Designing a minibinder against a Rhodobacterales integrase arm-type DNA-binding domain-containing protein

Target sequence: MPSLRLTRKSVDALPLTTAGQEFYRDDILRGFGVRVGTRSKVFFAEGQVDRQTKRVSIGRADVIAVDVARKRALGLLSAMAAGRDPSADRRALRS

Starting binder sequence: ESEKEEKINMLVNYVKYLLERYGRSPEFFEALKNAMEIFAEEMGGDEEAKEKAREKIKKLLEEQ

Co-folded model of the target and the binder:
């Protein structure tokens, strides 16, 4: 996966794909990135939980600012590093 | 306990992840610096929280 400093300008410059998805990693916060598809760009946090890679979506780049997404990514990455799966925690709270 | 203490402990776990992935490399220290800056911005002017985070991370690095 290529890496770059994610900013509003650099994310806006990323080309939409013709098919499939491309993943770009943030140079500032390790584990933070953006997934670029044919129609949208979505920020994500990627970490490991029990030696399994987990990638959690944060929000669309046309809705959430990069700086806000990066701060949220730190929270998600920290939870995953602590052994928590944010999707599993949400489901557990509902039960 | 507090939301502040939870955020500090979670940051320490992220630093453990960085250390496991990158070792004591230039990449690790750059990533650590960036994570601490993001955390400090999140804490605002709470110097106690920032100092507690620095203390715990220092201990982590001394154990490794």
């Amino acid at each position: 996966m290529p890496s770059l400093r994610l900013t509003r300008k650099s994310v806006d410059a990323l080309p939409l794909t013709t098919a499939g998805q491309e993943f770009y990693r943030d140079d500032i916060l390790r584990g933070f990135g953006v997934r670029v598809g044919t129609r949208s760009k979505v920020f994500f946090a990627e970490g490991q939980v029990d030696r399994q890679t987990k990638r959690v979506s944060i929000g669309r780049a046309d809705v959430i600012a990069v700086d806000v997404a990066r701060k949220r990514a730190l929270g998600l990455l920290s939870a995953m590093a602590a052994g928590r799966d944010p999707s599993a925690d949400r489901r557990a709270l509902r039960s | 306990e507090s939301e502040k203490e939870e955020k500090i402990n979670m940051l320490v776990n992220y630093v453990k992840y960085l250390l496991e992935r990158y070792g004591r490399s230039p990449e690790f220290f750059e990533a650590l610096k960036n994570a601490m800056e993001i955390f400090a911005e999140e804490m605002g002017g709470d110097e106690e929280a920032k100092e507690k985070a620095r203390e715990k991370i220092k201990k982590l690095l001394e154990e490794q």

All structures and changes in binding described here are computed, not measured.

Round 1 changes the binder's Leu11 to His and Glu41 to Trp. Predicted binding is greatly reduced, and the starting design remains the baseline. Leu11 grazes the target's Leu74 and Ser78, while Glu41 forms a salt bridge with its Lys71. The variant cannot be placed reliably. Trp cannot supply that charge pairing, though either edit could be responsible.

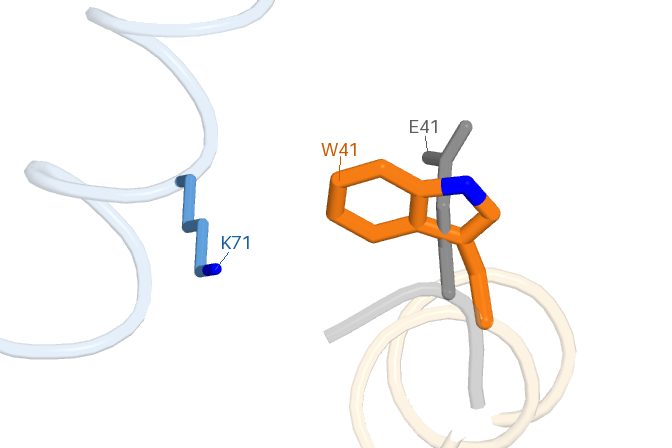
Glu41 to Trp beside Lys71, with the old side chain gray, the new one orange and target residues blue. Throughout, dashed lines are the polar contacts of just the one model drawn; the text counts only contacts that most of the models share.

Round 2 changes Leu60 to Trp in the binder's third helix. The modelled interaction gets stronger, and this becomes the baseline. Neither side chain touches the target consistently, and binder Ala31 loses its packing against the target's Arg30, so the contacts do not explain the gain.

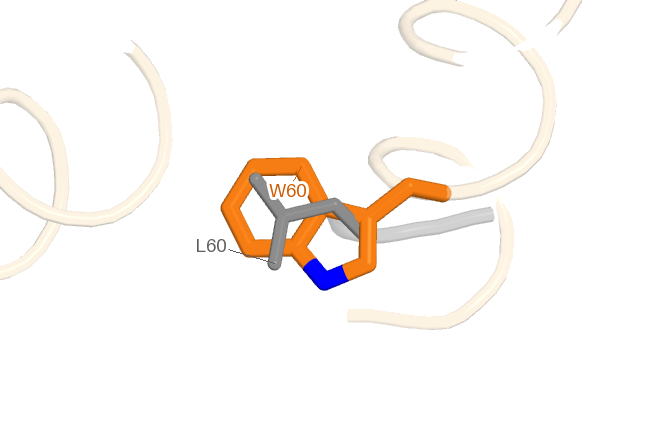
Leu60 to Trp, with no target residue near enough to draw.

Round 3 pairs Tyr17 to Phe with Glu42 to His. Predicted affinity is lower, and the baseline stands. Phe17 brushes the target's Ala81, where Tyr had no lasting contact. Glu42 lies lightly against the target's Lys71 and Leu74, and His keeps only the touch on Lys71. Removing an acid near that lysine may be the cost.

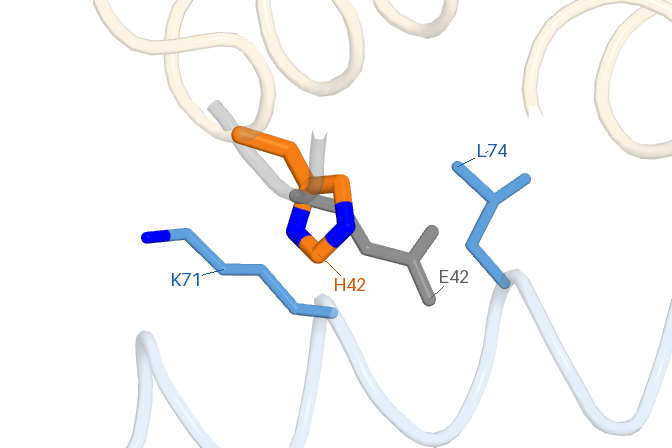
Glu42 to His near the target's Lys71 and Leu74.

Round 4 tries Leu11 to Thr and Glu41 to His. The pair is predicted to be very damaging and is dropped. Thr11 no longer reaches the target's Ser78, and His41 gives up the packing of Glu against its Lys71. Binder Glu6 also loses its salt bridge to the target's Arg84, suggesting that the disturbance spreads along the first helix.

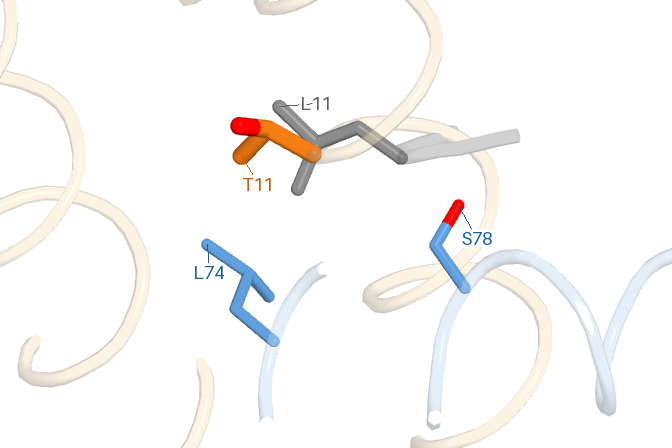
Leu11 to Thr beside the target's Leu74 and Ser78.

Round 5 changes Ala35 to Leu and Ile38 to Gly, both in the second helix. The modelled interaction gets much weaker, so neither is kept. Ala35 only skims the target's Leu74, whereas Ile38 nestles among its Leu29, Arg70, Lys71 and Leu74. No dependable complex emerges. Gly probably empties that site and loosens the helix, and Leu35 may add crowding.

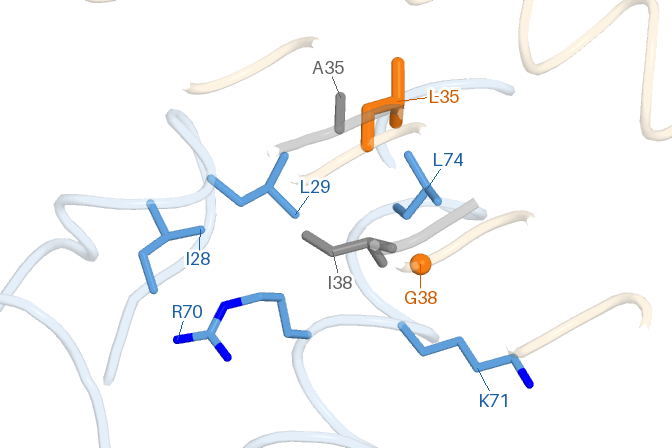
Ile38 to Gly and Ala35 to Leu, with the target's Ile28, Leu29, Arg70, Lys71 and Leu74.

Round 6 combines Tyr22 to Glu with Ile38 to Val. Predicted binding is reduced, leaving the baseline in place. Glu22 trades the packing of Tyr on the target's Arg30 for a salt bridge. The shorter Val38 holds the target's Arg70 but loses Leu29, Lys71 and Leu74. The new charge pair apparently cannot make up for the lost packing.

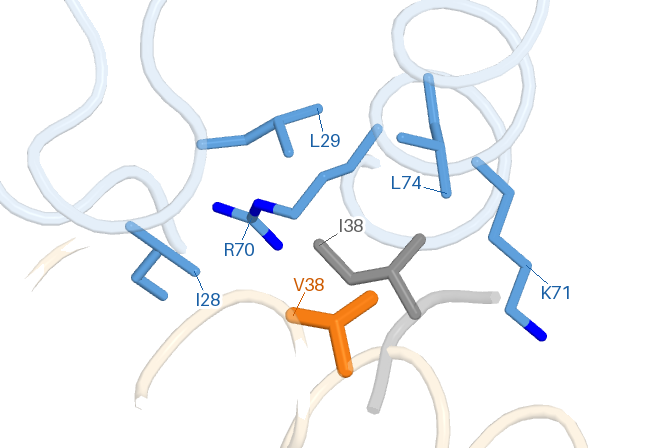
Ile38 to Val among the target's Ile28, Leu29, Arg70, Lys71 and Leu74.

Round 7 changes Met10 to Glu. The edit is predicted to be tolerated, with no clear gain, and is not adopted. Both side chains rest on the target's Ser78 and Ala79, and Glu adds a salt bridge to its Arg84. The cost of shedding water from the acid may cancel that benefit.

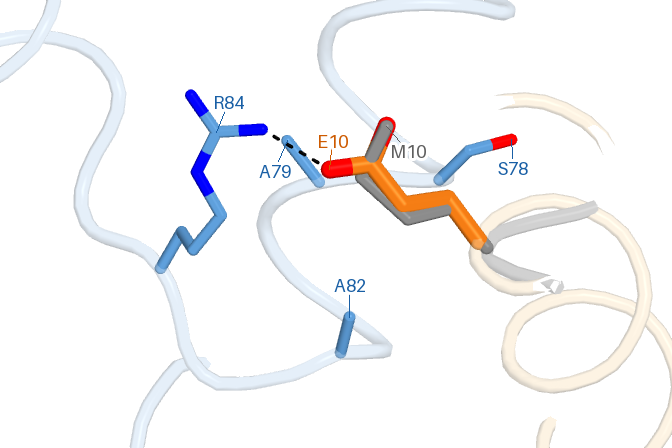
Met10 to Glu beside the target's Ser78, Ala79, Ala82 and Arg84.

Round 8 tries Ala31 to Glu and Phe39 to Tyr. Predicted affinity is far lower, and both are discarded. In the baseline, Ala31 just reaches the target's Arg30, and Phe39 its Leu74. The variant's position is uncertain. Glu may lack room despite the nearby positive charge, or the Tyr hydroxyl may suit its nonpolar surroundings poorly.

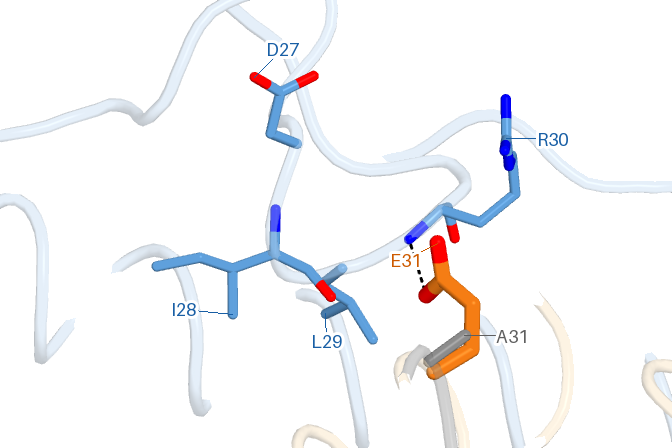
Ala31 to Glu next to the target's Asp27, Ile28, Leu29 and Arg30.

Round 9 changes Leu11 to Asn and Asn13 to Tyr. Predicted binding is improved, and both join the baseline. Asn11 keeps the faint contacts of Leu with the target's Leu74 and Ser78. Tyr13 retains packing on the target's Ala81 and Ala82 and extends it to Ser78. A flat ring plausibly covers these small residues well, though its contribution is not isolated. Meanwhile, the hydrogen bond from binder Asn34 moves from the backbone of the target's Ile28 to that of Asp27.

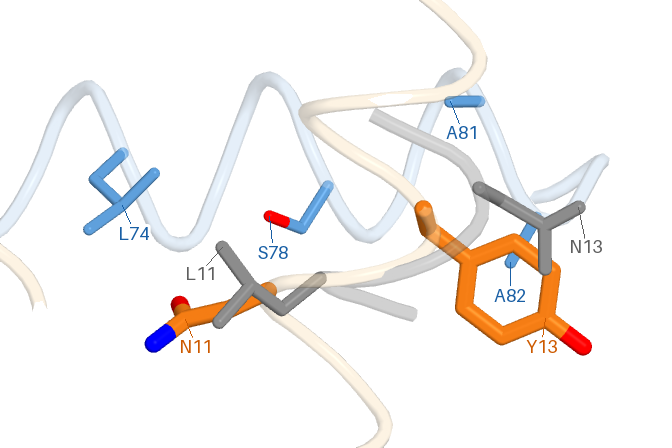
Asn13 to Tyr and Leu11 to Asn, with the target's Leu74, Ser78, Ala81 and Ala82.

Round 10 pairs Tyr17 to Gln with Glu27 to Ile. The modelled interaction gets far weaker, and the baseline holds. Tyr17 by now leans on the target's Leu77, while Glu27 lies at the fringe of its Arg30. With no trustworthy placement for the variant, losing either the ring on leucine or the acid near arginine could be the cause.

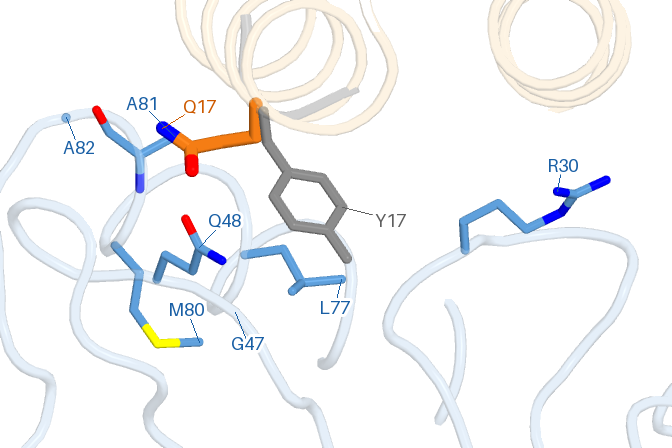
Tyr17 to Gln laid onto the baseline's pose, near the target's Arg30, Gly47, Leu77 and Ala81.

Round 11 changes Asn11 to Gly. This is predicted to be highly damaging, so Asn stays. Position 11 loses its light touch on the target's Leu74, and binder Tyr13 slips off the target's Ser78, although other contacts form. These shifts seem too small to explain the loss, and the flexibility of Gly may be destabilizing the first helix.

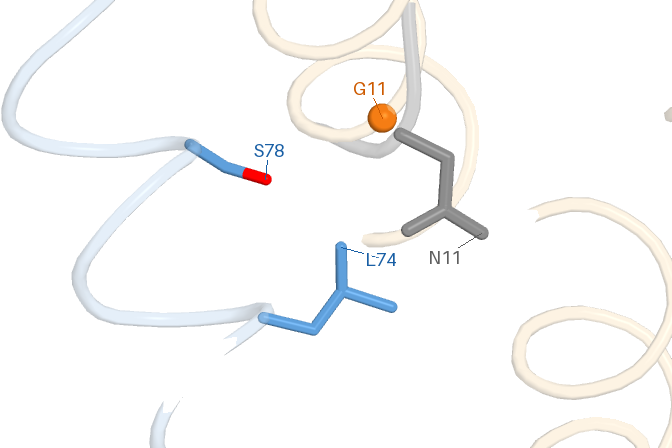
Asn11 to Gly beside the target's Leu74 and Ser78.

Round 12 tries Asn34 to His and Ile38 to Met. Predicted binding is essentially unchanged, as is the baseline. His34 reproduces the hydrogen bond to the target's Asp27 backbone and the packing on its Ile28. Met38 keeps the target's Leu29 and Arg70 and exchanges Ile28 for Lys71 and Leu74. Each seems to do much the same job as the residue it replaces.

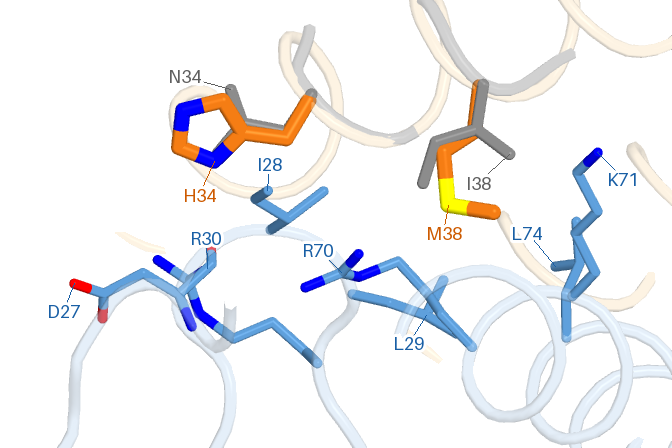
Ile38 to Met and Asn34 to His, with the target's Asp27, Ile28, Leu29, Arg70, Lys71 and Leu74.

Round 13 combines Tyr17 to Phe with Ile38 to Trp. The pair is predicted to be advantageous and enters the baseline. Where Tyr17 packs only on the target's Leu77, Phe also reaches Arg30, Gly31 and Gly47, perhaps settling deeper without the hydroxyl. Trp38 keeps the target's Ile28, Leu29 and Arg70 and adds Lys71 and Leu74, its broad ring suiting the leucines and the nonpolar stems of the basic residues. Binder Glu42 also gains a salt bridge to Lys71. The credit cannot be divided between the edits.

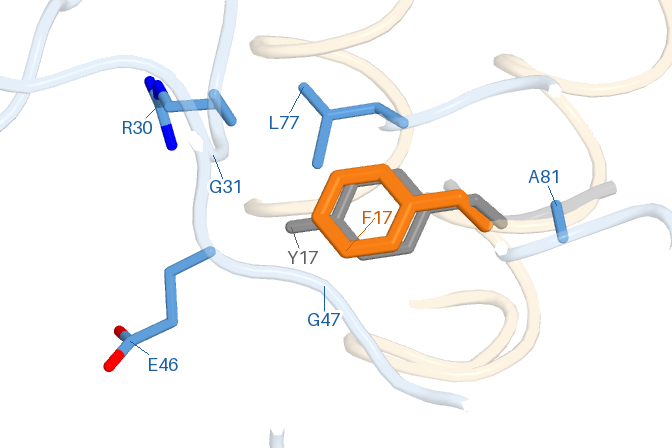
Tyr17 to Phe among the target's Arg30, Gly31, Glu46, Gly47, Leu77 and Ala81.

Round 14 changes Glu42 to His alone. Predicted affinity is much lower, and Glu is retained. His, being mostly neutral, cannot replace the salt bridge to the target's Lys71, and the variant finds no reliable fit. This suggests that the same edit contributes to the loss in round 3.

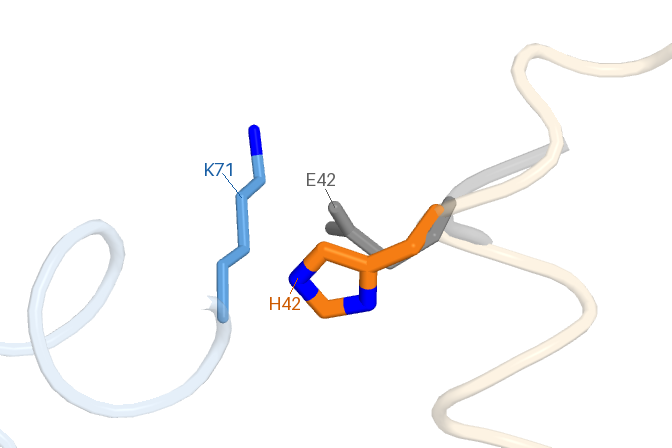
Glu42 to His laid onto the baseline's pose, beside the target's Lys71.

Round 15 pairs Tyr14 to Gln with Tyr22 to Leu. Predicted binding is sharply reduced, and both tyrosines stay. Tyr14 packs against the target's Leu29, Leu74 and Leu77 and hydrogen bonds to its Arg30 backbone, while Tyr22 covers Arg30. The variant's arrangement is unresolved, but Gln is probably a poor match for a cluster of leucines.

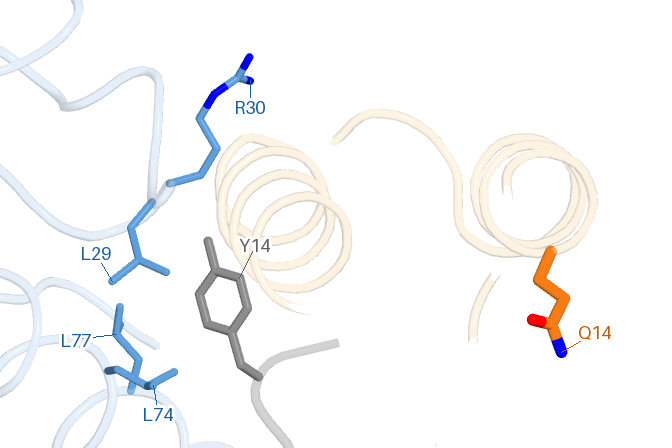
Tyr14 to Gln laid onto the baseline's pose, with the target's Leu29, Arg30, Leu74 and Leu77.

Round 16 changes Tyr13 to Asp and Ala31 to Asn. The modelled interaction gets much weaker, and neither is carried forward. Tyr13 lies over the target's Ser78, Ala81 and Ala82, and Ala31 sits against its Arg30. The variant has no convincing bound position. Asp may be too short and polar for its patch, or Asn too large for its gap.

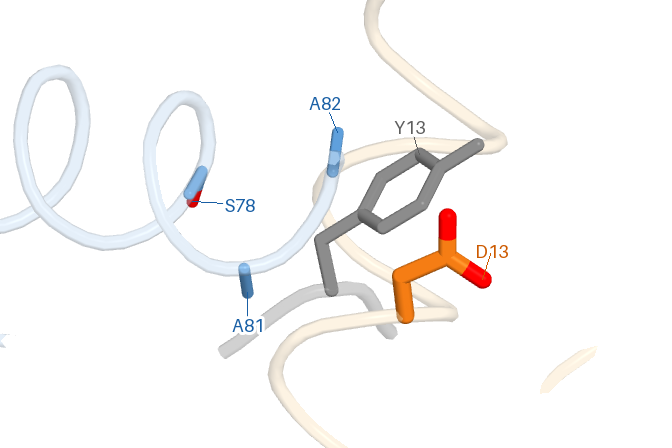
Tyr13 to Asp beside the target's Ser78, Ala81 and Ala82.

The best design comes from round 13, carrying Asn11, Tyr13, Phe17, Trp38 and Trp60. Its predicted binding is greatly improved over the start, and its interface is modelled with confidence.

Final binder sequence: ESEKEEKINMNVYYVKFLLERYGRSPEFFEALKNAMEWFAEEMGGDEEAKEKAREKIKKWLEEQ

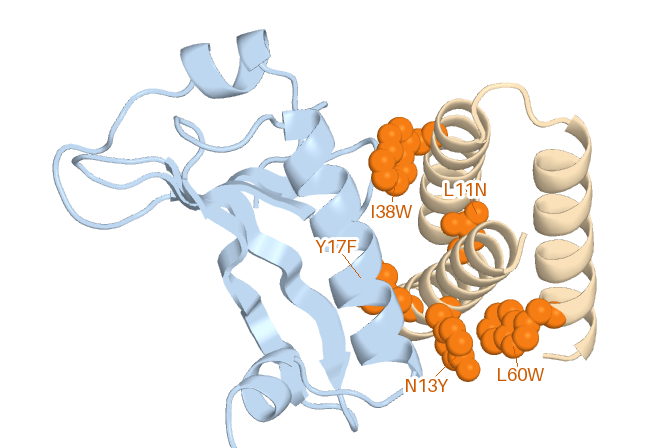
The final complex, with the target pale blue, the binder pale orange and side chains that differ from the start as orange spheres.

The predictions favor aromatic side chains across this target's leucine-rich surface. On the binder, that means Tyr14 and Phe17 around the target's Leu77 and Arg30, Trp38 spanning its Ile28, Leu29, Arg70, Lys71 and Leu74, and Tyr13 over its Ala81 and Ala82. They also favor an acid at binder position 42 facing the target's Lys71, a hydrogen-bonding residue at 34, a small one at 31, and Tyr22 against the target's Arg30. Much of this rests on paired edits, and the benefit of Trp60 is unexplained.

They disfavor Gly at binder position 11, His at 42, smaller side chains at 38, and polar replacements for the interface rings. An added salt bridge does not by itself guarantee stronger predicted binding.